Tuning a minibinder against the sulfurtransferase TusC

The target is the sulfurtransferase TusC from Kushneria, or possibly one domain of it. Every structure and binding outcome described here comes from computation, and none from experiment.

Target sequence: MESKSILVVVRHPPHGSSWVREGLETALVGAALGQPPNLLFSGDGILALLAHQQRGALGQKGSAAMLEGLSLYDIEPLWYDRHSLEARGLDASQLIPGCQQASTADMIARHDVVMSF

Starting design: SEEEEEYFYELFKGNARKSFKNIMKLLRRLLEEIKKNGRVPEELFSELFESAEEFKKAVRESGYDKEDIKKAKKYFKEQYNEFIDLWEEKFQ

A model of the two together, with the target as the first chain:
Amino acid sequence: MESKSILVVVRHPPHGSSWVREGLETALVGAALGQPPNLLFSGDGILALLAHQQRGALGQKGSAAMLEGLSLYDIEPLWYDRHSLEARGLDASQLIPGCQQASTADMIARHDVVMSF
Amino acid sequence: SEEEEEYFYELFKGNARKSFKNIMKLLRRLLEEIKKNGRVPEELFSELFESAEEFKKAVRESGYDKEDIKKAKKYFKEQYNEFIDLWEEKFQ
Repeated sequence: MESKSILVVVRHPPHGSSWVREGLETALVGAALGQPPNLLFSGDGILALLAHQQRGALGQKGSAAMLEGLSLYDIEPLWYDRHSLEARGLDASQLIPGCQQASTADMIARHDVVMSF
Repeated sequence: SEEEEEYFYELFKGNARKSFKNIMKLLRRLLEEIKKNGRVPEELFSELFESAEEFKKAVRESGYDKEDIKKAKKYFKEQYNEFIDLWEEKFQ
């Protein structure tokens, strides 16, 4: 039986809720059980990838540690939606290392299952 | 299958058995939560991740047959895929 390809999409910002942490936990569970997903940040979710937020006022326990560990679990690269970044006036140089731009539509079309957070 | 699960439960001892049992319990709870409530408490994902890591550590430190370890991991993945199918059904 072939495994289904899984895309985890994080759309909510890192502050004000647990959505980012839940998305990261879901991705890590898949990886731990031998089915690592692709992980895409879109909408306000891209704020979780900002380098200054990882080490400054937004560096929350758990989420920052999970992000740092993702590549050890074959969750790489960290995909982000280009339009979401541009719409917020952000530049790719502001993101943590390991990010690659993607089209959200293309990513959704290429995966069997999409889990949104 | 119940037969496969019993085989692994009897095969593994100590911490490997304990973590195997806990993973299966949590996978069943994932299935129950998605079926009943259409959602999963975040604590279940966290607990499942931790138990999977405990199992990997326990079998790495022991002399189990590599093929038995591989089969057990495949069994976990198959149970997780059942959960994924239900997730897709509920949200797709």

The binder has 92 residues and meets the target mainly through its third and fourth helices. On helix 3, Phe45, Leu48 and Phe49 cover a nonpolar helical patch formed by the target's Leu28, Val29, Ala32 and Leu33. They are flanked by Glu42, which pairs with target Arg21, and Glu53, which hydrogen-bonds to target Tyr73. Helix 4 sets Tyr80 against the same patch, rests Ile84 and Trp87 on neighbouring strands, and brings Asp85 and Glu88 to target Lys4.

Each mutant is made from, and compared with, the best design so far, called the template.

1. The first mutant combines Leu27Tyr and Phe49Asp. Leu27, on helix 2, only grazes target Leu33, while Phe49 lies against target Leu28, Ala32 and Tyr73. Carrying both mutations, the binder is predicted to bind far worse than the template, and no reliable pose emerges. Placing a carboxylate on a nonpolar patch is a plausible cause, though Tyr27 may share the blame.

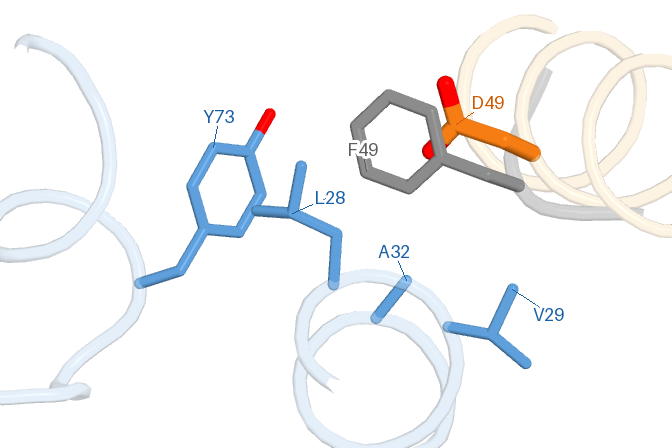
Phe49Asp is laid onto the template's pose beside Leu28, Val29, Ala32 and Tyr73, with the old side chain gray, the new one orange and target residues blue. Here and below, any dashes link polar atoms that lie close in one sampled model; some don't hold up in repeat predictions, and the text doesn't count them.

2. Leu48Thr alters a helix 3 residue that rests on target Val29 and Leu33. The likely effect is that binding gets much weaker. Thr48 keeps Val29 but loses Leu33, and new contacts from binder Phe76 and Trp87 do not compensate. Threonine is probably too short and polar to fill leucine's place.

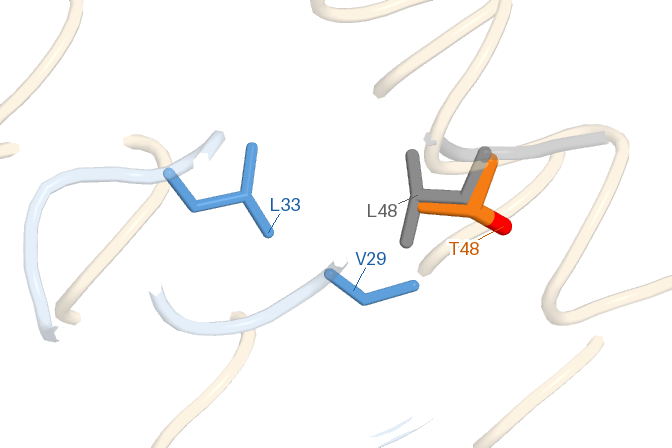
Leu48Thr is shown with target Val29 and Leu33.

3. Tyr80Phe removes the hydroxyl from a helix 4 ring that lies over target Val29, Gly30 and Leu33. Once it is in place, the binder is expected to hold the target far more loosely. Phe80 touches the same residues, and binder Glu42 slips off target Glu22, which hardly explains so large a drop. The hydroxyl itself seems to matter, perhaps as a hydrogen-bonding partner.

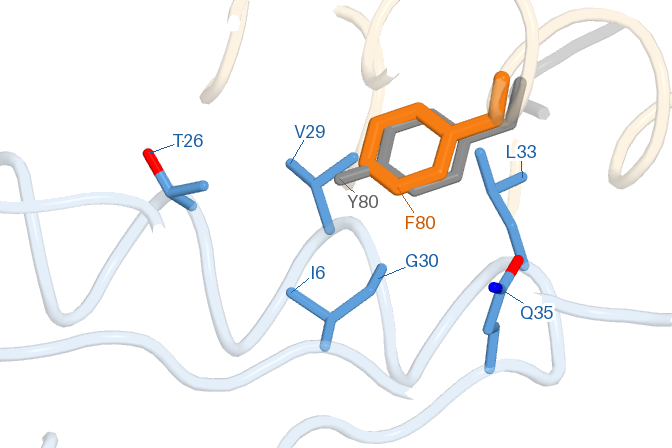
Tyr80Phe is shown with target Thr26, Val29, Gly30 and Leu33.

4. Glu78Trp and Asn81Tyr both enlarge side chains on helix 4. Glu78 brushes target Met1, and Asn81 hydrogen-bonds to target Gln35. With this pair, predicted binding is far worse than the template's, and the complex cannot be placed with confidence. Tyrosine may be too bulky to keep asparagine's hydrogen bond, but the two effects cannot be separated.

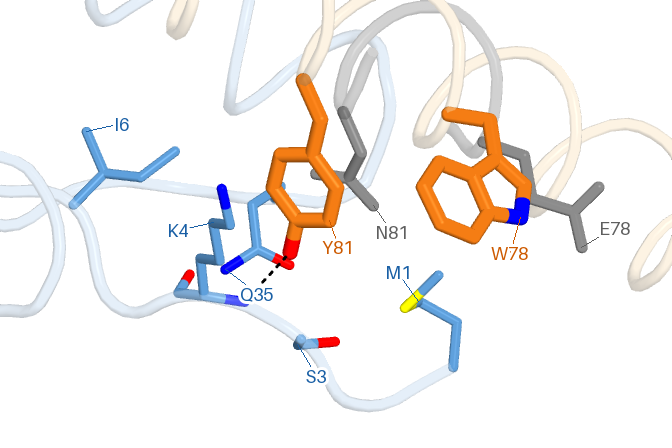
Asn81Tyr and Glu78Trp are shown with target Met1, Ser3, Lys4 and Gln35.

5. Phe45Leu and Phe76Leu each trade a ring for a smaller aliphatic group. Phe45 sits on target Val29, and Phe76, on helix 4, just reaches target Leu33. The modelled effect is stronger binding, and this mutant becomes the template. Both leucines touch the target only lightly, and binder Glu88 loses its salt bridge to Lys4. However, binder Phe49 gains target Val29, Ala52 gains Leu33 and Trp87 gains Phe117. Less bulk may let the helices settle closer, though neither mutation can be credited alone.

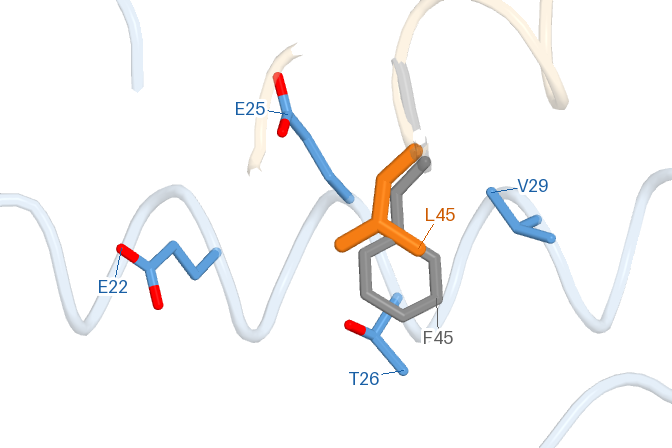
Phe45Leu is shown with target Glu22, Glu25, Thr26 and Val29.

6. Lys74Phe and Lys77Asp remove positive charge from helix 4. Lys74 skims target Met1, while Lys77 hydrogen-bonds to target Ser3 and leans on Gly34 and Gln35. Once both are introduced, the binder is predicted to grip far more loosely. Phe74 lies on target Met1 and Glu2, and Asp77 keeps the bond to Ser3, but the pose shifts and binder Glu42 loses its salt bridge to Arg21. Either mutation could drive this unfavorable rearrangement.

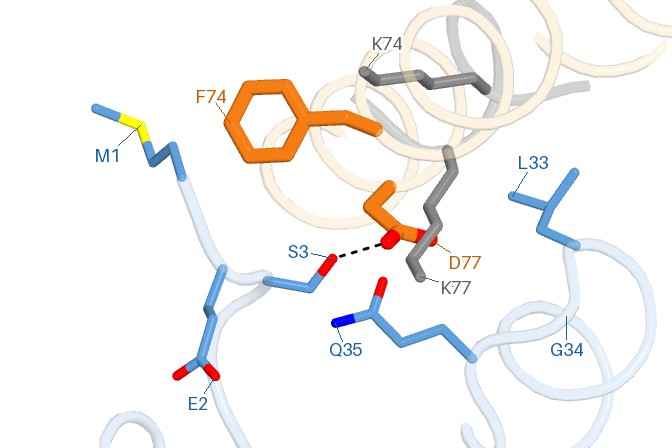
Lys77Asp and Lys74Phe are shown with target Met1, Glu2, Ser3, Gly34 and Gln35.

7. Lys77Ser changes that same partner of target Ser3, Gly34 and Gln35 on its own. Carrying it, the binder is expected to bind about like the template, which is kept. Ser77 hydrogen-bonds instead to Gln35 and the backbone of Leu33. Elsewhere, binder Glu88 regains target Lys4, while Ala52 and Trp87 lose Leu33 and Phe117. The exchanges seem to balance, so position 77 need not be positively charged.

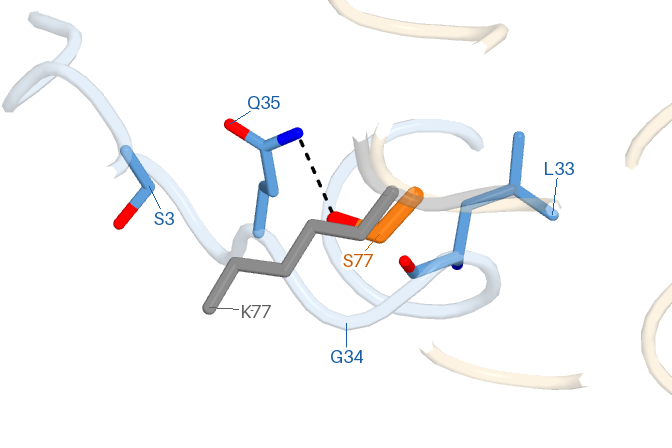
Lys77Ser is shown with target Ser3, Leu33, Gly34 and Gln35.

8. Ile84Leu reshapes a helix 4 side chain seated on the target's strand residues Ile6, Val113 and Met115. The likely result is that binding gets stronger, and the mutation joins the template. Leu84 keeps Ile6 and Met115 but leaves Val113, so added contact is not the explanation. Leucine may fit more comfortably and generally suits helices better. Binder Glu42 also moves away from the like-charged target Glu22.

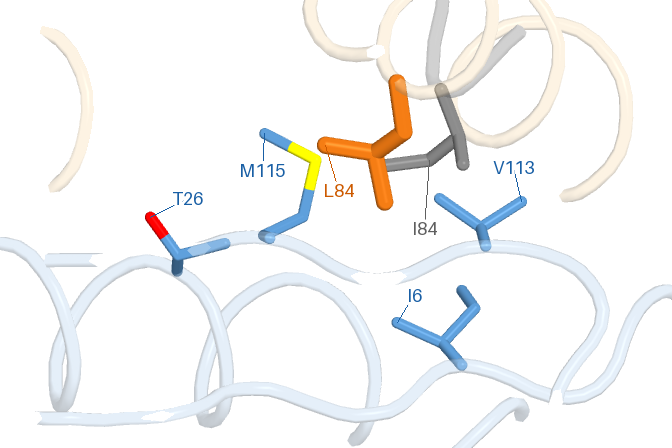
Ile84Leu is shown with target Ile6, Thr26, Val113 and Met115.

9. Phe49His comes with Asn81Ser. Phe49 now covers target Leu28, Val29, Ala32 and Tyr73, and Asn81 still bonds to target Gln35. With both in place, the modelled hold on the target is far looser, with no dependable pose. Histidine is a more polar cover for the patch, and serine may fall short of Gln35. Either could be responsible.

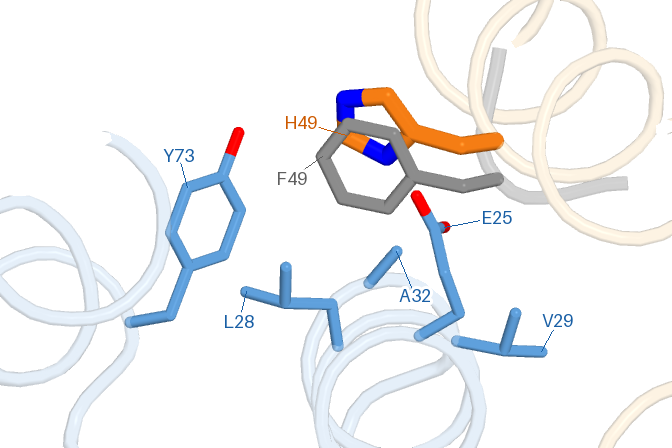
Phe49His is laid onto the template's pose beside target Leu28, Val29, Ala32 and Tyr73.

10. The next mutant pairs Ser46Arg with Tyr80Ile. Ser46, on helix 3, is in faint contact with target Glu25. In this template, Tyr80 hydrogen-bonds to the backbone of target Thr26 as well as covering Val29, Gly30 and Leu33. Carrying the pair, the binder is predicted to bind far worse, and its placement is uncertain. Isoleucine, like phenylalanine in mutant 3, cannot make that hydrogen bond, although Arg46 may also contribute.

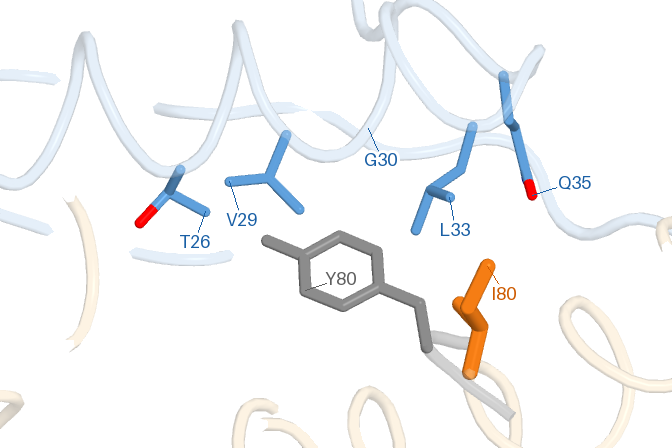
Tyr80Ile is laid onto the template's pose beside target Thr26, Val29, Gly30 and Leu33.

11. Leu84Tyr puts a ring where leucine nestles against target Ile6 and Met115. The expected effect is much weaker binding, and no convincing pose is found. Since the site takes both isoleucine and leucine, tyrosine is probably too large or too polar for it.

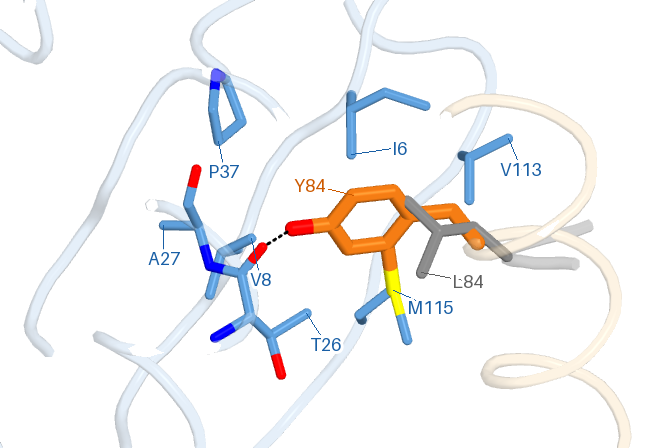
Leu84Tyr is shown with target Ile6, Thr26, Val113 and Met115.

12. Asp85Tyr replaces a helix 4 residue that forms a salt bridge with target Lys4. Once it is made, the binder is predicted to bind more loosely. Tyr85 lies against Lys4 and Val113, but the salt bridge is gone, and binder Gln92 lets go of target Met115 and Ser116. Extra nonpolar contact apparently does not repay the lost charge pair.

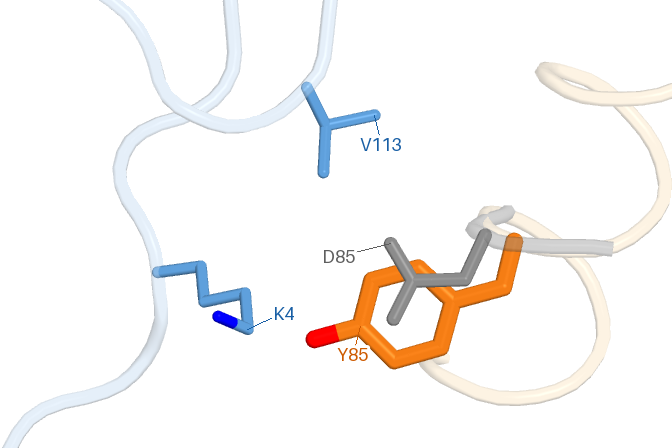
Asp85Tyr is shown with target Lys4 and Val113.

13. Glu42Leu removes the helix 3 carboxylate that pairs with target Arg21. With this mutation, computed binding is far worse than the template's. Leu42 touches Arg21, Glu22 and Glu25, offering a nonpolar group to charged neighbours. Binder Glu53 also loses its hydrogen bond to Tyr73, and Gln92 its hold on Met115 and Ser116. The salt bridge seems worth keeping despite the acidic residues nearby.

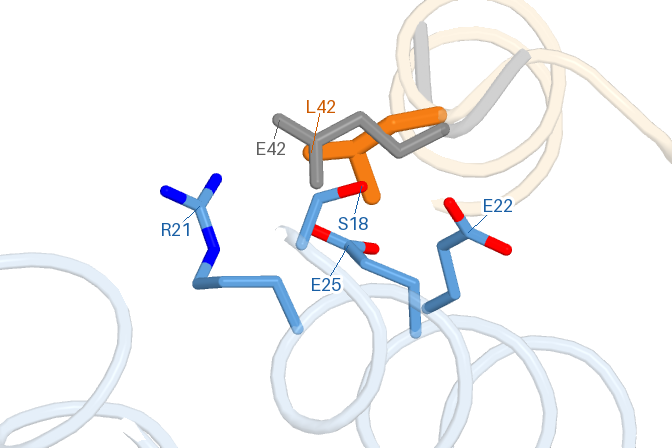
Glu42Leu is shown with target Ser18, Arg21, Glu22 and Glu25.

14. Asp85Glu lengthens the binder's partner for target Lys4 by one methylene. The likely effect is that binding gets stronger, and this mutant takes over as the template. Glu85 keeps the salt bridge and also reaches target Val113. Tyrosine reached Val113 too, so the benefit probably comes from having both reach and charge.

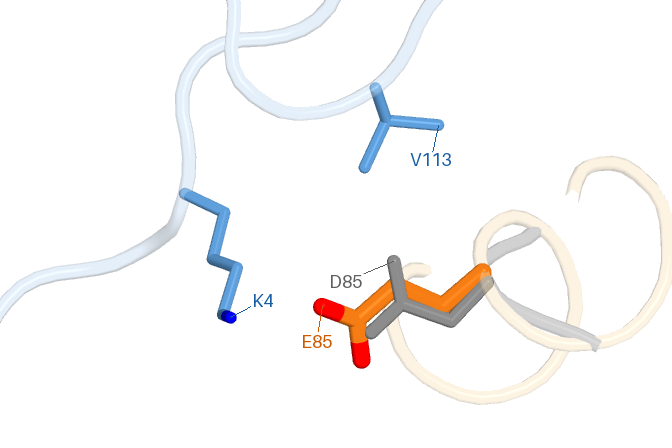
Asp85Glu is shown with target Lys4 and Val113.

15. Ser51Thr adds a methyl group at a helix 3 position with no lasting target contact. Once it is added, the binder is expected to bind much as before, and the template stays. Thr51 also remains clear of the target, which probably explains the tolerance. Binder Glu53 loses its hydrogen bond to target Tyr73 at no evident cost.

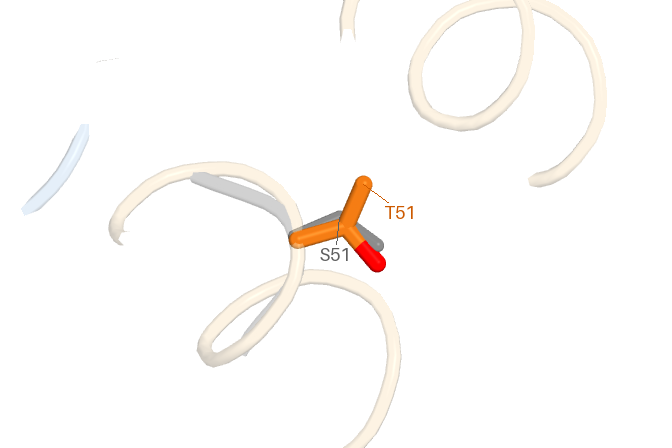
Ser51Thr is shown, with no target residue near enough to draw.

16. Glu50Gln and Trp87Tyr are made together. Glu50, on helix 3, makes no consistent contact, whereas Trp87, late in helix 4, spans target Met115 and Phe117. Carrying both, the binder is predicted to bind far worse than the template. Gln50 stays off the target, while Tyr87 keeps Met115, loses Phe117 and hydrogen-bonds to the Ser116 backbone. Binder Tyr80 loses its bond to Thr26, and Glu85 leaves Val113. The smaller ring is a suspect, but this pair cannot establish that.

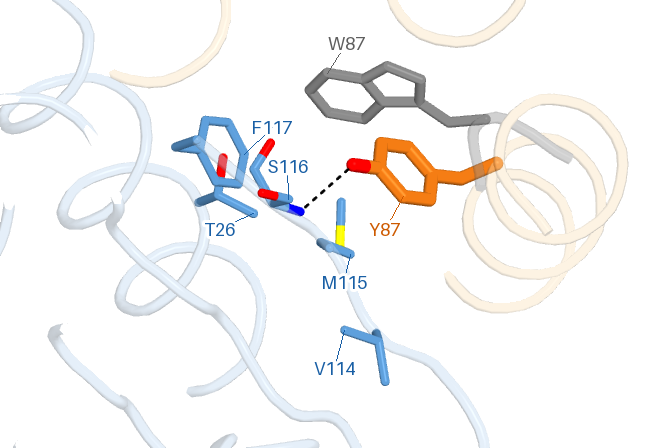
Trp87Tyr is shown with target Val114, Met115, Ser116 and Phe117.

17. Phe83Tyr adds a hydroxyl to a helix 4 ring that does not regularly touch the target. The computed effect is that binding gets much weaker. Tyr83 now meets target Thr26 and Val29, but binder Glu53 leaves Tyr73 and Glu85 leaves Val113. The hydroxyl may wedge into the interface without a hydrogen-bonding partner, disturbing contacts on both sides.

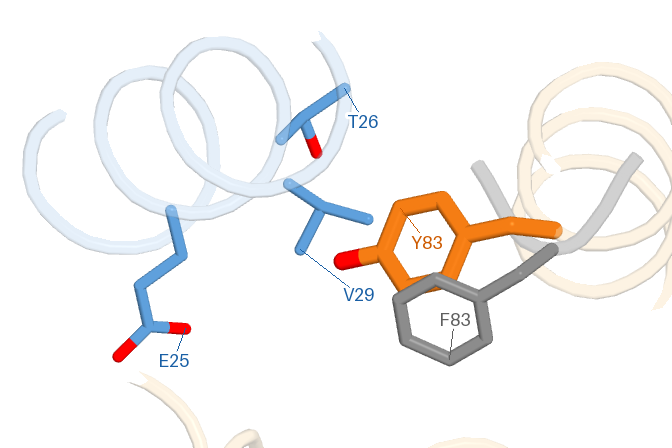
Phe83Tyr is shown with target Glu25, Thr26 and Val29, the old binder laid onto the new pose.

18. Trp87Tyr is now made alone, again replacing the ring on target Met115 and Phe117. With it in place, the binder is predicted to bind more loosely. Tyr87 again trades Phe117 for a hydrogen bond to the Ser116 backbone, suggesting that tryptophan's broad surface is worth more. The drop is smaller than in mutant 16, so Glu50Gln may have added to that loss.

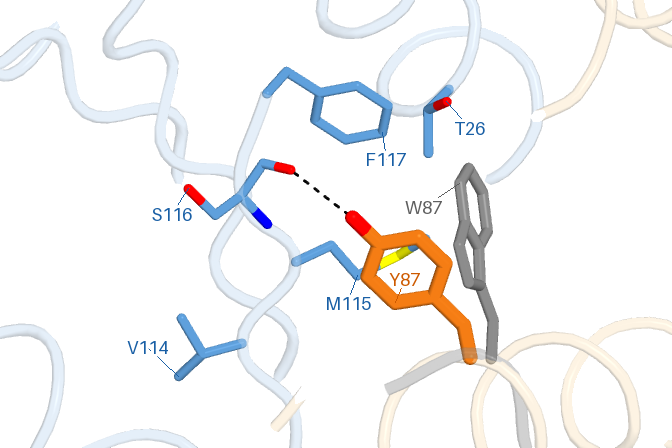
Trp87Tyr on its own is shown with target Val114, Met115, Ser116 and Phe117.

19. Leu48Phe enlarges a helix 3 side chain that, in this template, rests on target Val29. Carrying it, the binder is expected to bind far worse, and no trustworthy pose results. Since the smaller threonine also fared badly, the site seems to need a nonpolar group of about leucine's size.

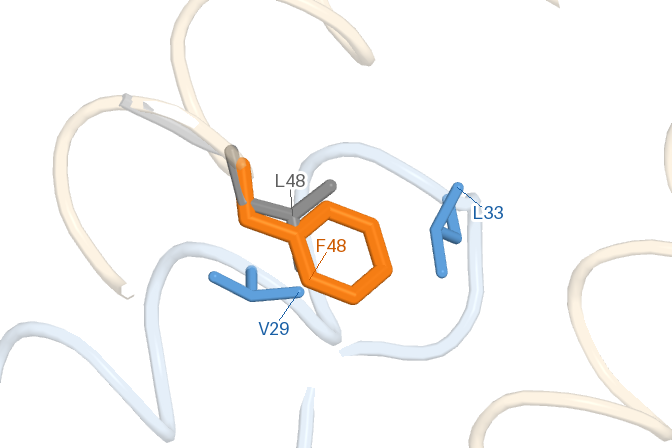
Leu48Phe is shown with target Val29 and Leu33.

The best design overall is mutant 14, which carries Phe45Leu, Phe76Leu, Ile84Leu and Asp85Glu. It is predicted to bind far better than the starting design, and its interface is modelled with confidence.

Final design: SEEEEEYFYELFKGNARKSFKNIMKLLRRLLEEIKKNGRVPEELLSELFESAEEFKKAVRESGYDKEDIKKAKKYLKEQYNEFLELWEEKFQ

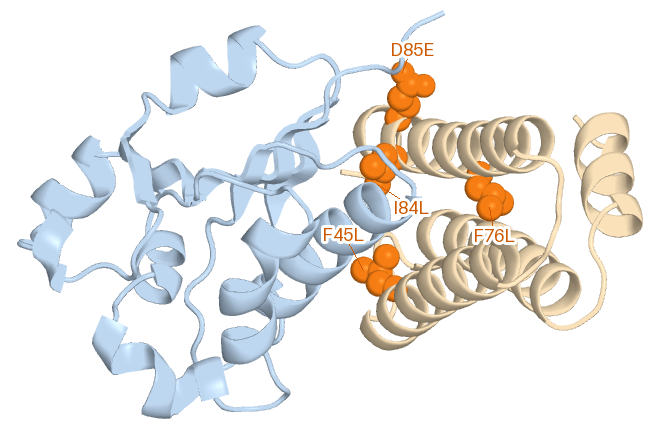
The whole final complex is shown with the target pale blue, the binder pale orange and the side chains that differ from the start as orange spheres.

Against TusC, the predictions favor a closely fitted nonpolar centre. On the target helix bearing Val29 and Leu33, that means leucine at binder position 48 and tyrosine at 80, whose hydroxyl can reach the Thr26 backbone. Phenylalanine at 49 and leucines at 45 and 76 also appear to suit, though these positions were changed only in paired mutations. On the target's strands, the preference is for leucine at 84 against Ile6 and Met115, and tryptophan at 87 across Met115 and Phe117.

At the rim, the predictions favor glutamates at binder positions 42 and 85, facing target Arg21 and Lys4. Asn81 is probably worth keeping for its bond to Gln35, while 77 accepts serine and 51 accepts threonine. The changes to avoid are aromatic rings at 48 or 84, smaller side chains at 48 or 87, removing the hydroxyl at 80 or adding one at 83, and trading either salt bridge for nonpolar contact.